Client: The target is a STAS domain-containing protein from Methylocystaceae, possibly just one domain of it. Where does the 66-residue minibinder sit?

Target sequence: MITVRLPEILDIRAASPLAAELLHARGNPLTIDASDVAKVGTQCIQVLLSAHATWTADGLPLNVAHPSETLLDALETLGIPFTKISEQESAK

Starting binder: SFSLKELIKIIREIARKEYGEEIPDEIVEVLADFLKETYEEKGLSAEEVIKLAKRMVKLDIKFNEP

Computed backbone of the complex, before any changes:
């Protein structure tokens, strides 16, 4: 089990470092801690979507834990269900 | 259906008309790719594509936030 904590600011400049960090965790069950996310753009959400698709193809779980209200609002704005970035429908 | 070039044009027009801004090429390409994949996967109508494009521009064009 690997845990990756998302930074507060997930703008376009954060996308490549995030993708690289997630790629280093590939091959392991992954939990993404999204509690600190205060700003998020479409490119970082696309990184999360791609990561979930990758873990699904590998047959390994990726879960987003403690999604901040900001992250949830951004997903709703884009019309993306939470299940597109996390295997579990809600992290309690 | 929309080509990637058409989606880029739509996104830029929204940014200009609604926010008076130009979106950097790197960002507009990311938005257009996302929009194309979503519309093809979900079978969105043209109206739904435009609505999604507006939401994406709003999310990514926040000038006054640190």
């Amino acid at each position: 089990m690997i845990t990756v904590r998302l930074p507060e600011i997930l703008d376009i400049r954060a996308a490549s470092p995030l993708a690289a960090e997630l790629l280093h965790a590939r091959g392991n069950p992954l939990t993404i801690d999204a509690s600190d996310v205060a700003k998020v753009g479409t490119q970082c959400i696309q990184v999360l979507l791609s990561a979930h698709a990758t873990w699904t193809a590998d047959g390994l779980p990726l879960n987003v834990a403690h999604p901040s209200e900001t992250l949830l609002d951004a997903l709703e704005t884009l019309g993306i269900p939470f299940t597109k970035i996390s295997e579990q429908e809600s992290a309690k | 259906s929309f080509s990637l070039k058409e989606l880029i044009k739509i996104i830029r027009e929204i940014a200009r008309k609604e926010y008076g801004e130009e979106i950097p090429d790197e960002i507009v390409e990311v938005l257009a790719d996302f929009l194309k994949e979503t519309y093809e996967e979900k079978g969105l109508s043209a109206e739904e594509v435009i609505k999604l494009a507006k939401r994406m521009v709003k999310l990514d064009i926040k000038f006054n936030e640190p």

Consultant: The site centers on target T42 and Q43, with I12 on one side and a largely nonpolar patch around T77, L78 and I80 on the other. The binder covers it with its second and third helices. All structures and binding effects here are computed, with no experimental test.

Client: What happens with K42F and R55W together? Binder K42, in helix 2, hydrogen-bonds to the backbone of target G79, and R55, in helix 3, rests against target T77.

Consultant: Predicted affinity decreases, so the starting design remains the running best. The variant has no reliable bound arrangement. Phenylalanine cannot make lysine's side-chain hydrogen bond, which may matter, but either replacement could be responsible.

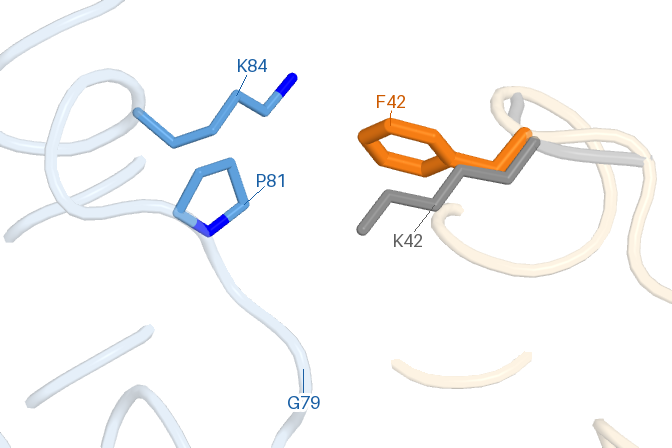
K42F is overlaid on the earlier pose near target G79, P81 and K84, with the old side chain gray, the new one orange and target residues blue. These views use one predicted model apiece and draw its polar contacts as dashes; the text counts only contacts that most of the models share.

Client: How about R55N, M56I and E65S? In helix 3, R55 touches target T77 and M56 touches target L78, while the binder's loop residue E65 has no lasting contact.

Consultant: This variant is predicted to bind more tightly and becomes the running best. N55 lies against target T77 and hydrogen-bonds to its backbone, I56 keeps the L78 contact, and S65 grazes target R13. Binder E26 leaves target I12. The added hydrogen bond plausibly helps, though no replacement is isolated.

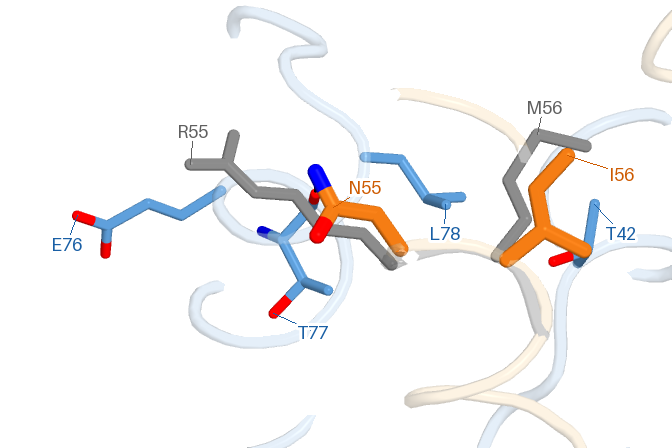
R55N and M56I are shown with target T42, E76, T77 and L78.

Client: Binder F63, late in helix 3, leans on target K39. What does F63A do?

Consultant: Predicted affinity increases, and the replacement is carried forward. A63 sits against target V40, and the backbone of binder S65 gains a hydrogen bond to target K39. Removing the ring probably lets the binder's tail settle against this target loop.

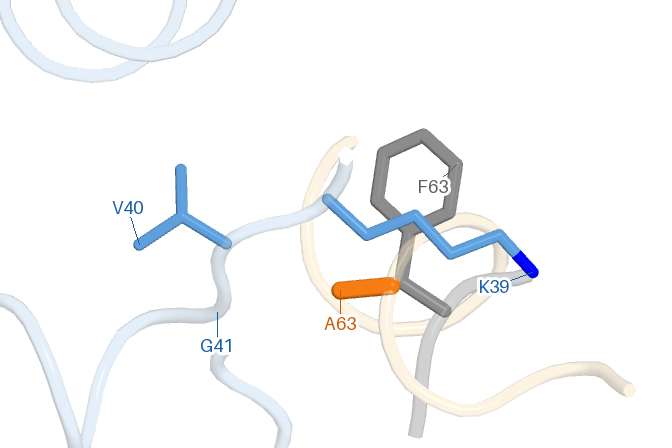
F63A appears beside target K39, V40 and G41.

Client: Its neighbor K62 only brushes target K39. What about K62L?

Consultant: The variant is expected to be a weaker binder, so K62 stays. Leucine makes the same marginal contact, leaving the decrease unexplained by the interface.

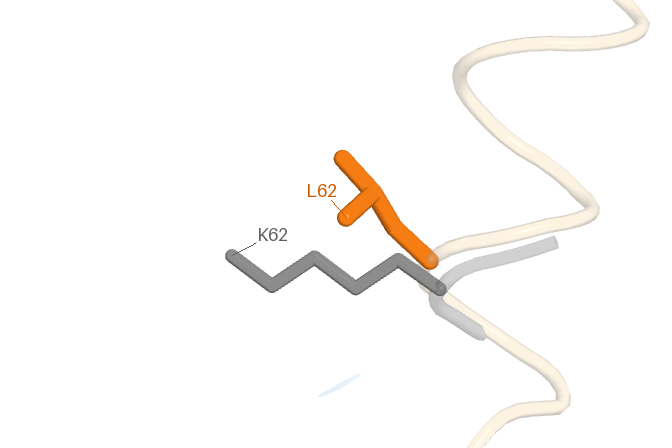
K62L is shown with no target residue close enough to draw.

Client: Binder D60, in helix 3, lies against target G41 and T42, hydrogen-bonding to both the backbone and side chain of T42. How does D60E fare?

Consultant: Predicted affinity decreases sharply, and D60 is retained. No dependable complex emerges. Glutamate keeps the charge but adds a methylene, which likely pushes the carboxylate beyond the spot where it can accept those hydrogen bonds.

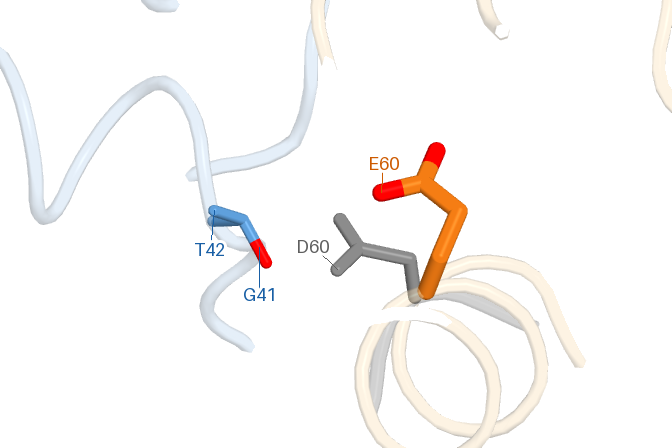
D60E is drawn with target G41 and T42.

Client: And N55T? Binder N55 touches target T77 and bonds to its backbone.

Consultant: It is predicted to be severely damaging, so N55 stays. The binder's placement becomes uncertain. Threonine may be too short to reach that backbone, but the original arginine managed without the bond, so threonine's branching close to the helix may also hurt.

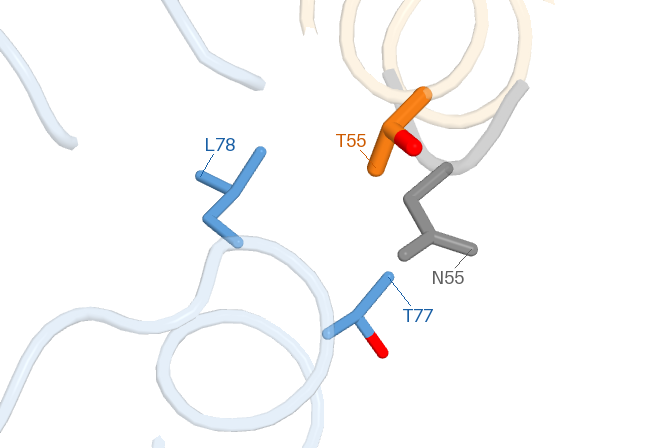
N55T is shown next to target T77 and L78.

Client: Suppose D60Y comes with A63G. Binder D60 bonds to target T42, and A63 contacts target V40.

Consultant: That pair is predicted to bind far more weakly and is dropped. There is no trustworthy pose to inspect. Tyrosine probably cannot fit where the small carboxylate sits, and glycine may loosen the helix, but their effects cannot be separated.

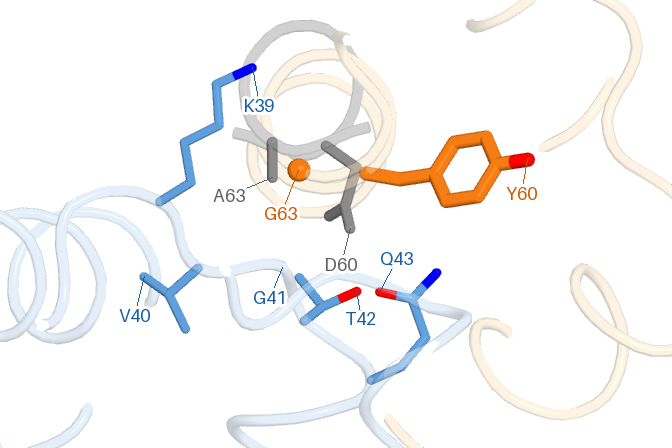
D60Y and A63G appear along target K39 through Q43.

Client: What about I27L, V30Y and A63S? In helix 2, I27 touches target I12, and V30 touches target I12 and Q43. Binder A63 meets target V40.

Consultant: Predicted affinity decreases, leaving the running best unchanged. L27 and S63 keep the same partners, Y30 lies against target T42 and Q43, and binder E26 regains target I12. The bulky tyrosine or the polar serine beside a valine could be unfavorable, though the contacts single out neither.

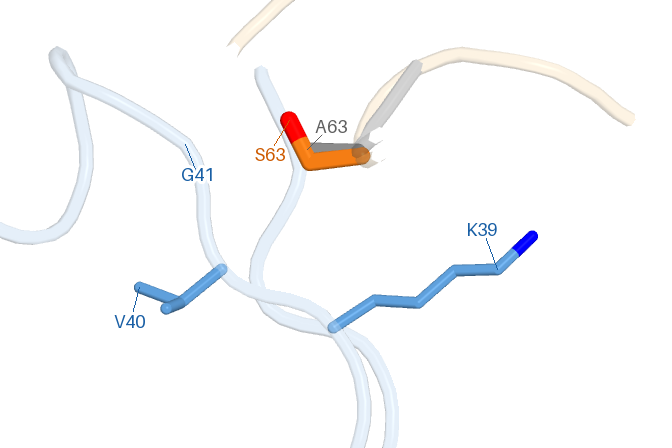
A63S is shown with target K39, V40 and G41.

Client: And I27L with F34M and N55H? Binder I27 contacts target I12, F34 in helix 2 contacts target T42 and Q46, and N55 bonds to target T77.

Consultant: This is expected to be a much weaker binder, and none of it is kept. Its bound position is unresolved. Histidine may not reproduce asparagine's bonding geometry, and methionine lacks the broad aromatic face, but the blame cannot be assigned.

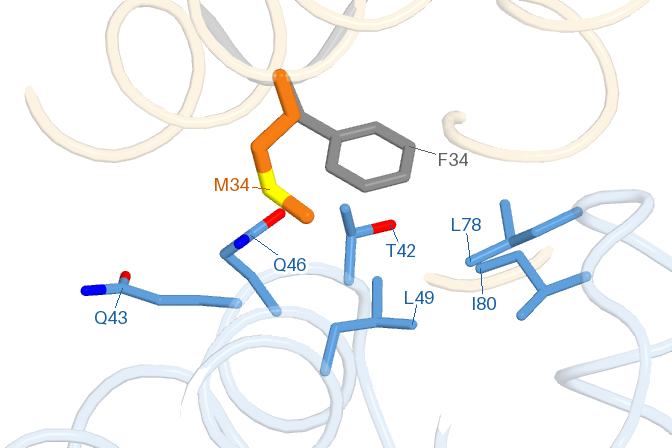
F34M is overlaid on the earlier pose among target T42, Q46, L49, L78 and I80.

Client: Binder L31, in helix 2, rests on target T42. What follows from L31Y?

Consultant: The variant is predicted to bind more weakly and is set aside. Y31 only skims target Q43, while binder F34 trades target Q46 for I80. The larger ring may fit poorly beside target T42 and shift the nearby packing.

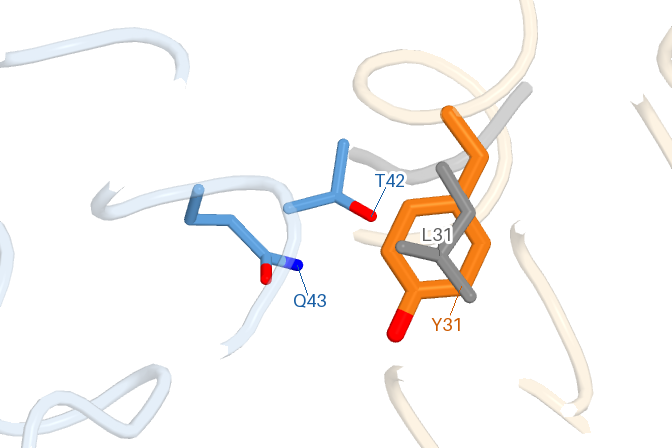
L31Y is drawn near target T42 and Q43.

Client: What does D60S do, given binder D60's contacts with target G41 and T42?

Consultant: Predicted affinity decreases greatly, so aspartate stays. S60 hydrogen-bonds to target Q43 instead. Binder F34 gains target L49 and L78, the I56 backbone bonds to target T42, and V30 loses target Q43. The new contacts apparently cannot make up for aspartate's hold on T42. Together with D60E, this suggests that both length and charge matter.

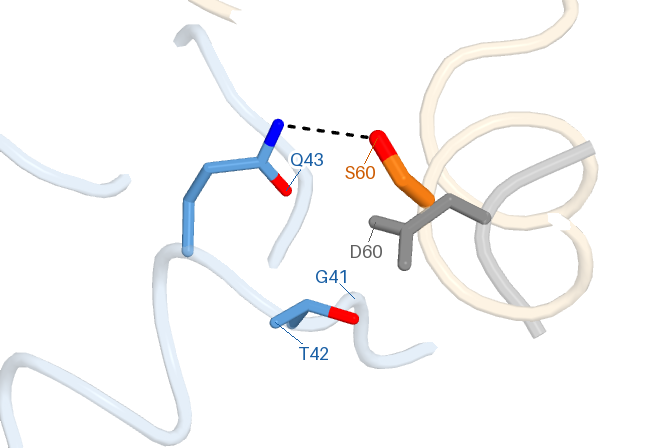
D60S appears with target G41, T42 and Q43.

Client: At the end of helix 3, N64 touches target I12 and hydrogen-bonds to its backbone. How about N64Y?

Consultant: The replacement is predicted to be damaging and is not adopted. Y64 makes only glancing contact with target D11, although binder I56 picks up target L78. Losing the amide's bond to the backbone is the likely cost.

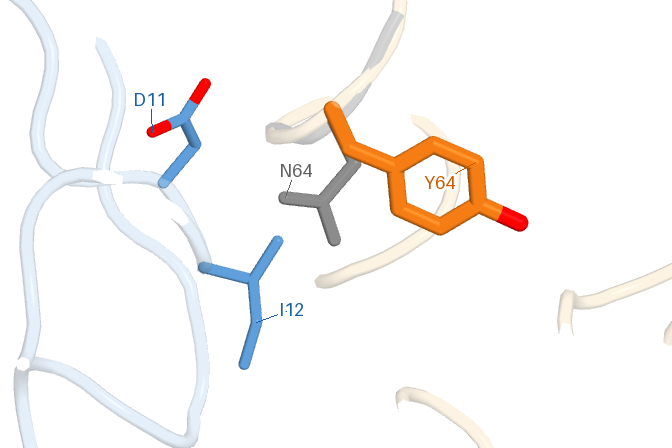
N64Y is shown beside target D11 and I12.

Client: Binder V30 contacts target I12 and Q43. What happens with V30A?

Consultant: It is predicted to be tolerated, with affinity about the same, and the running best keeps valine. A30 loses target I12 but still touches Q43, and its own backbone now hydrogen-bonds to that residue. The loss and gain may roughly cancel.

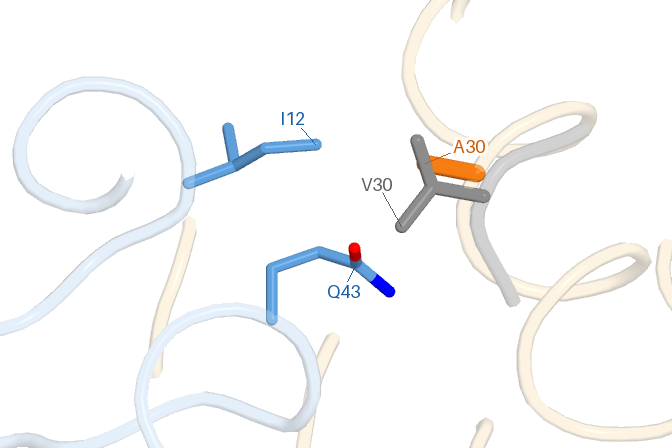
V30A is drawn with target I12 and Q43.

Client: What about L7M with L31A? L7, in binder helix 1, has no persistent target contact, and L31 touches target T42.

Consultant: Predicted affinity increases, and both enter the running best. Neither new residue steadily touches the target. Binder F34 gains target L78 and I80 while losing Q46, and D60 loses target G41. A smaller residue at binder position 31 may let F34 settle toward the nonpolar patch, though M7 could also act through the binder's fold.

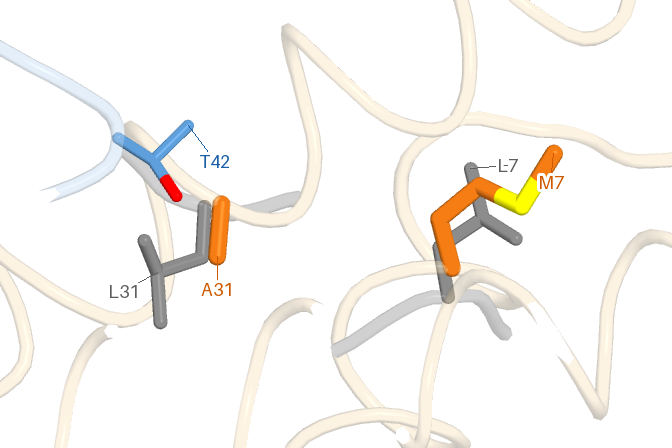
L31A and L7M are shown with target T42.

Client: How do E37F, T38M and L59V fare? In helix 2, E37 grazes target Q46 and T38 has no steady partner. In helix 3, L59 contacts target G41, A74 and L78.

Consultant: The variant is expected to be a stronger binder, and all three are carried forward. F37 lightly touches target Q46 and L49, M38 reaches target I80, and V59 meets target T42, T77 and L78. Binder F34 adds target I45, Q46 and L49, while I27 loses target I12. Fuller burial of the nonpolar patch probably helps, but the credit belongs to the set.

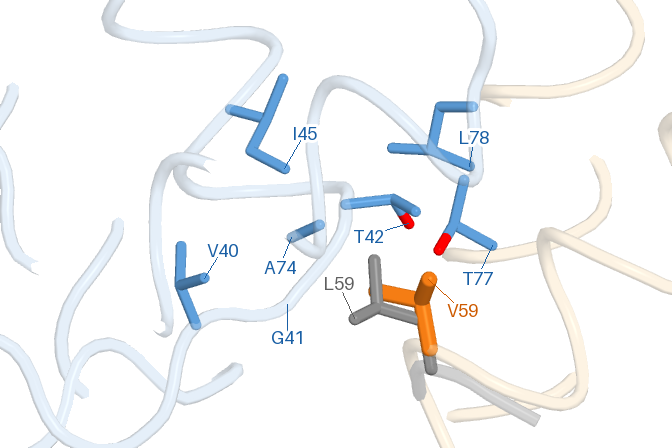
L59V appears among target G41, T42, A74, T77 and L78.

Client: Binder E26, in helix 2, now touches target I12 and forms a salt bridge with target R13. What does E26K do?

Consultant: Predicted affinity is essentially unchanged, and E26 stays. Lysine keeps the I12 contact without the salt bridge. That charge pair seems to contribute little, perhaps because water competes for it.

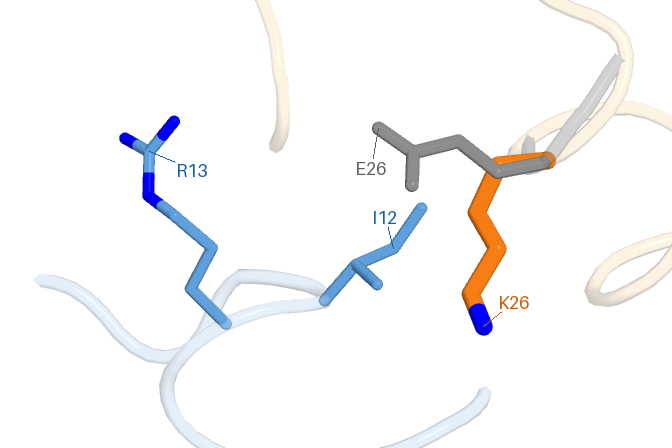
E26K is shown near target I12 and R13.

Client: And F34S? Binder F34 lies against target T42, I45, Q46, L49, L78 and I80.

Consultant: The variant is predicted to bind more weakly, so phenylalanine remains. S34 hydrogen-bonds to target T42. Binder F37 settles on target Q46 and binder K42 bonds to the backbone of target L78, while L52 loses its contact with L78. These gains probably cannot replace the nonpolar surface the ring buries.

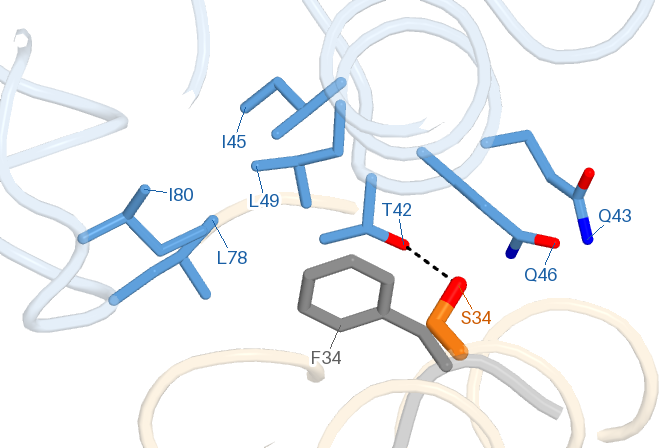
F34S is drawn among target T42, I45, Q46, L49, L78 and I80.

Client: Which design is best overall?

Consultant: It carries L7M, L31A, E37F, T38M, R55N, M56I, L59V, F63A and E65S. It is predicted to bind far more tightly than the start, with a confidently modeled interface.

Final binder: SFSLKEMIKIIREIARKEYGEEIPDEIVEVAADFLKFMYEEKGLSAEEVIKLAKNIVKVDIKANSP

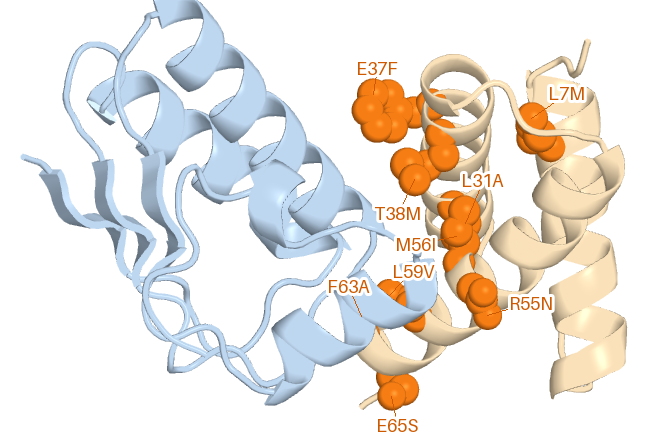
The final complex shows the target in pale blue and the binder in pale orange, with side chains that differ from the start as orange spheres.

Client: What does this target want from a binder?

Consultant: The predictions favor short polar side chains placed to meet the target's backbone. Binder D60 at target T42 and N55 at target T77 are the most sensitive, since even D60E and N55T are predicted to be very damaging. Binder N64 supports them at target I12.

They also favor nonpolar cover over target L49, L78 and I80. The ring of binder F34 is central, with M38, L52 and V59 around it, although those are not assessed individually. Alanine suits binder position 63 beside the target loop, and is favored at 31 in combination with M7. Binder positions 26 and 30 look more forgiving, accepting lysine and alanine respectively.

The predictions argue against changing aspartate's length or charge at binder position 60, placing bulky rings at 31, 63 or 64, putting leucine at 62, or exchanging the ring at 34 for a small polar group.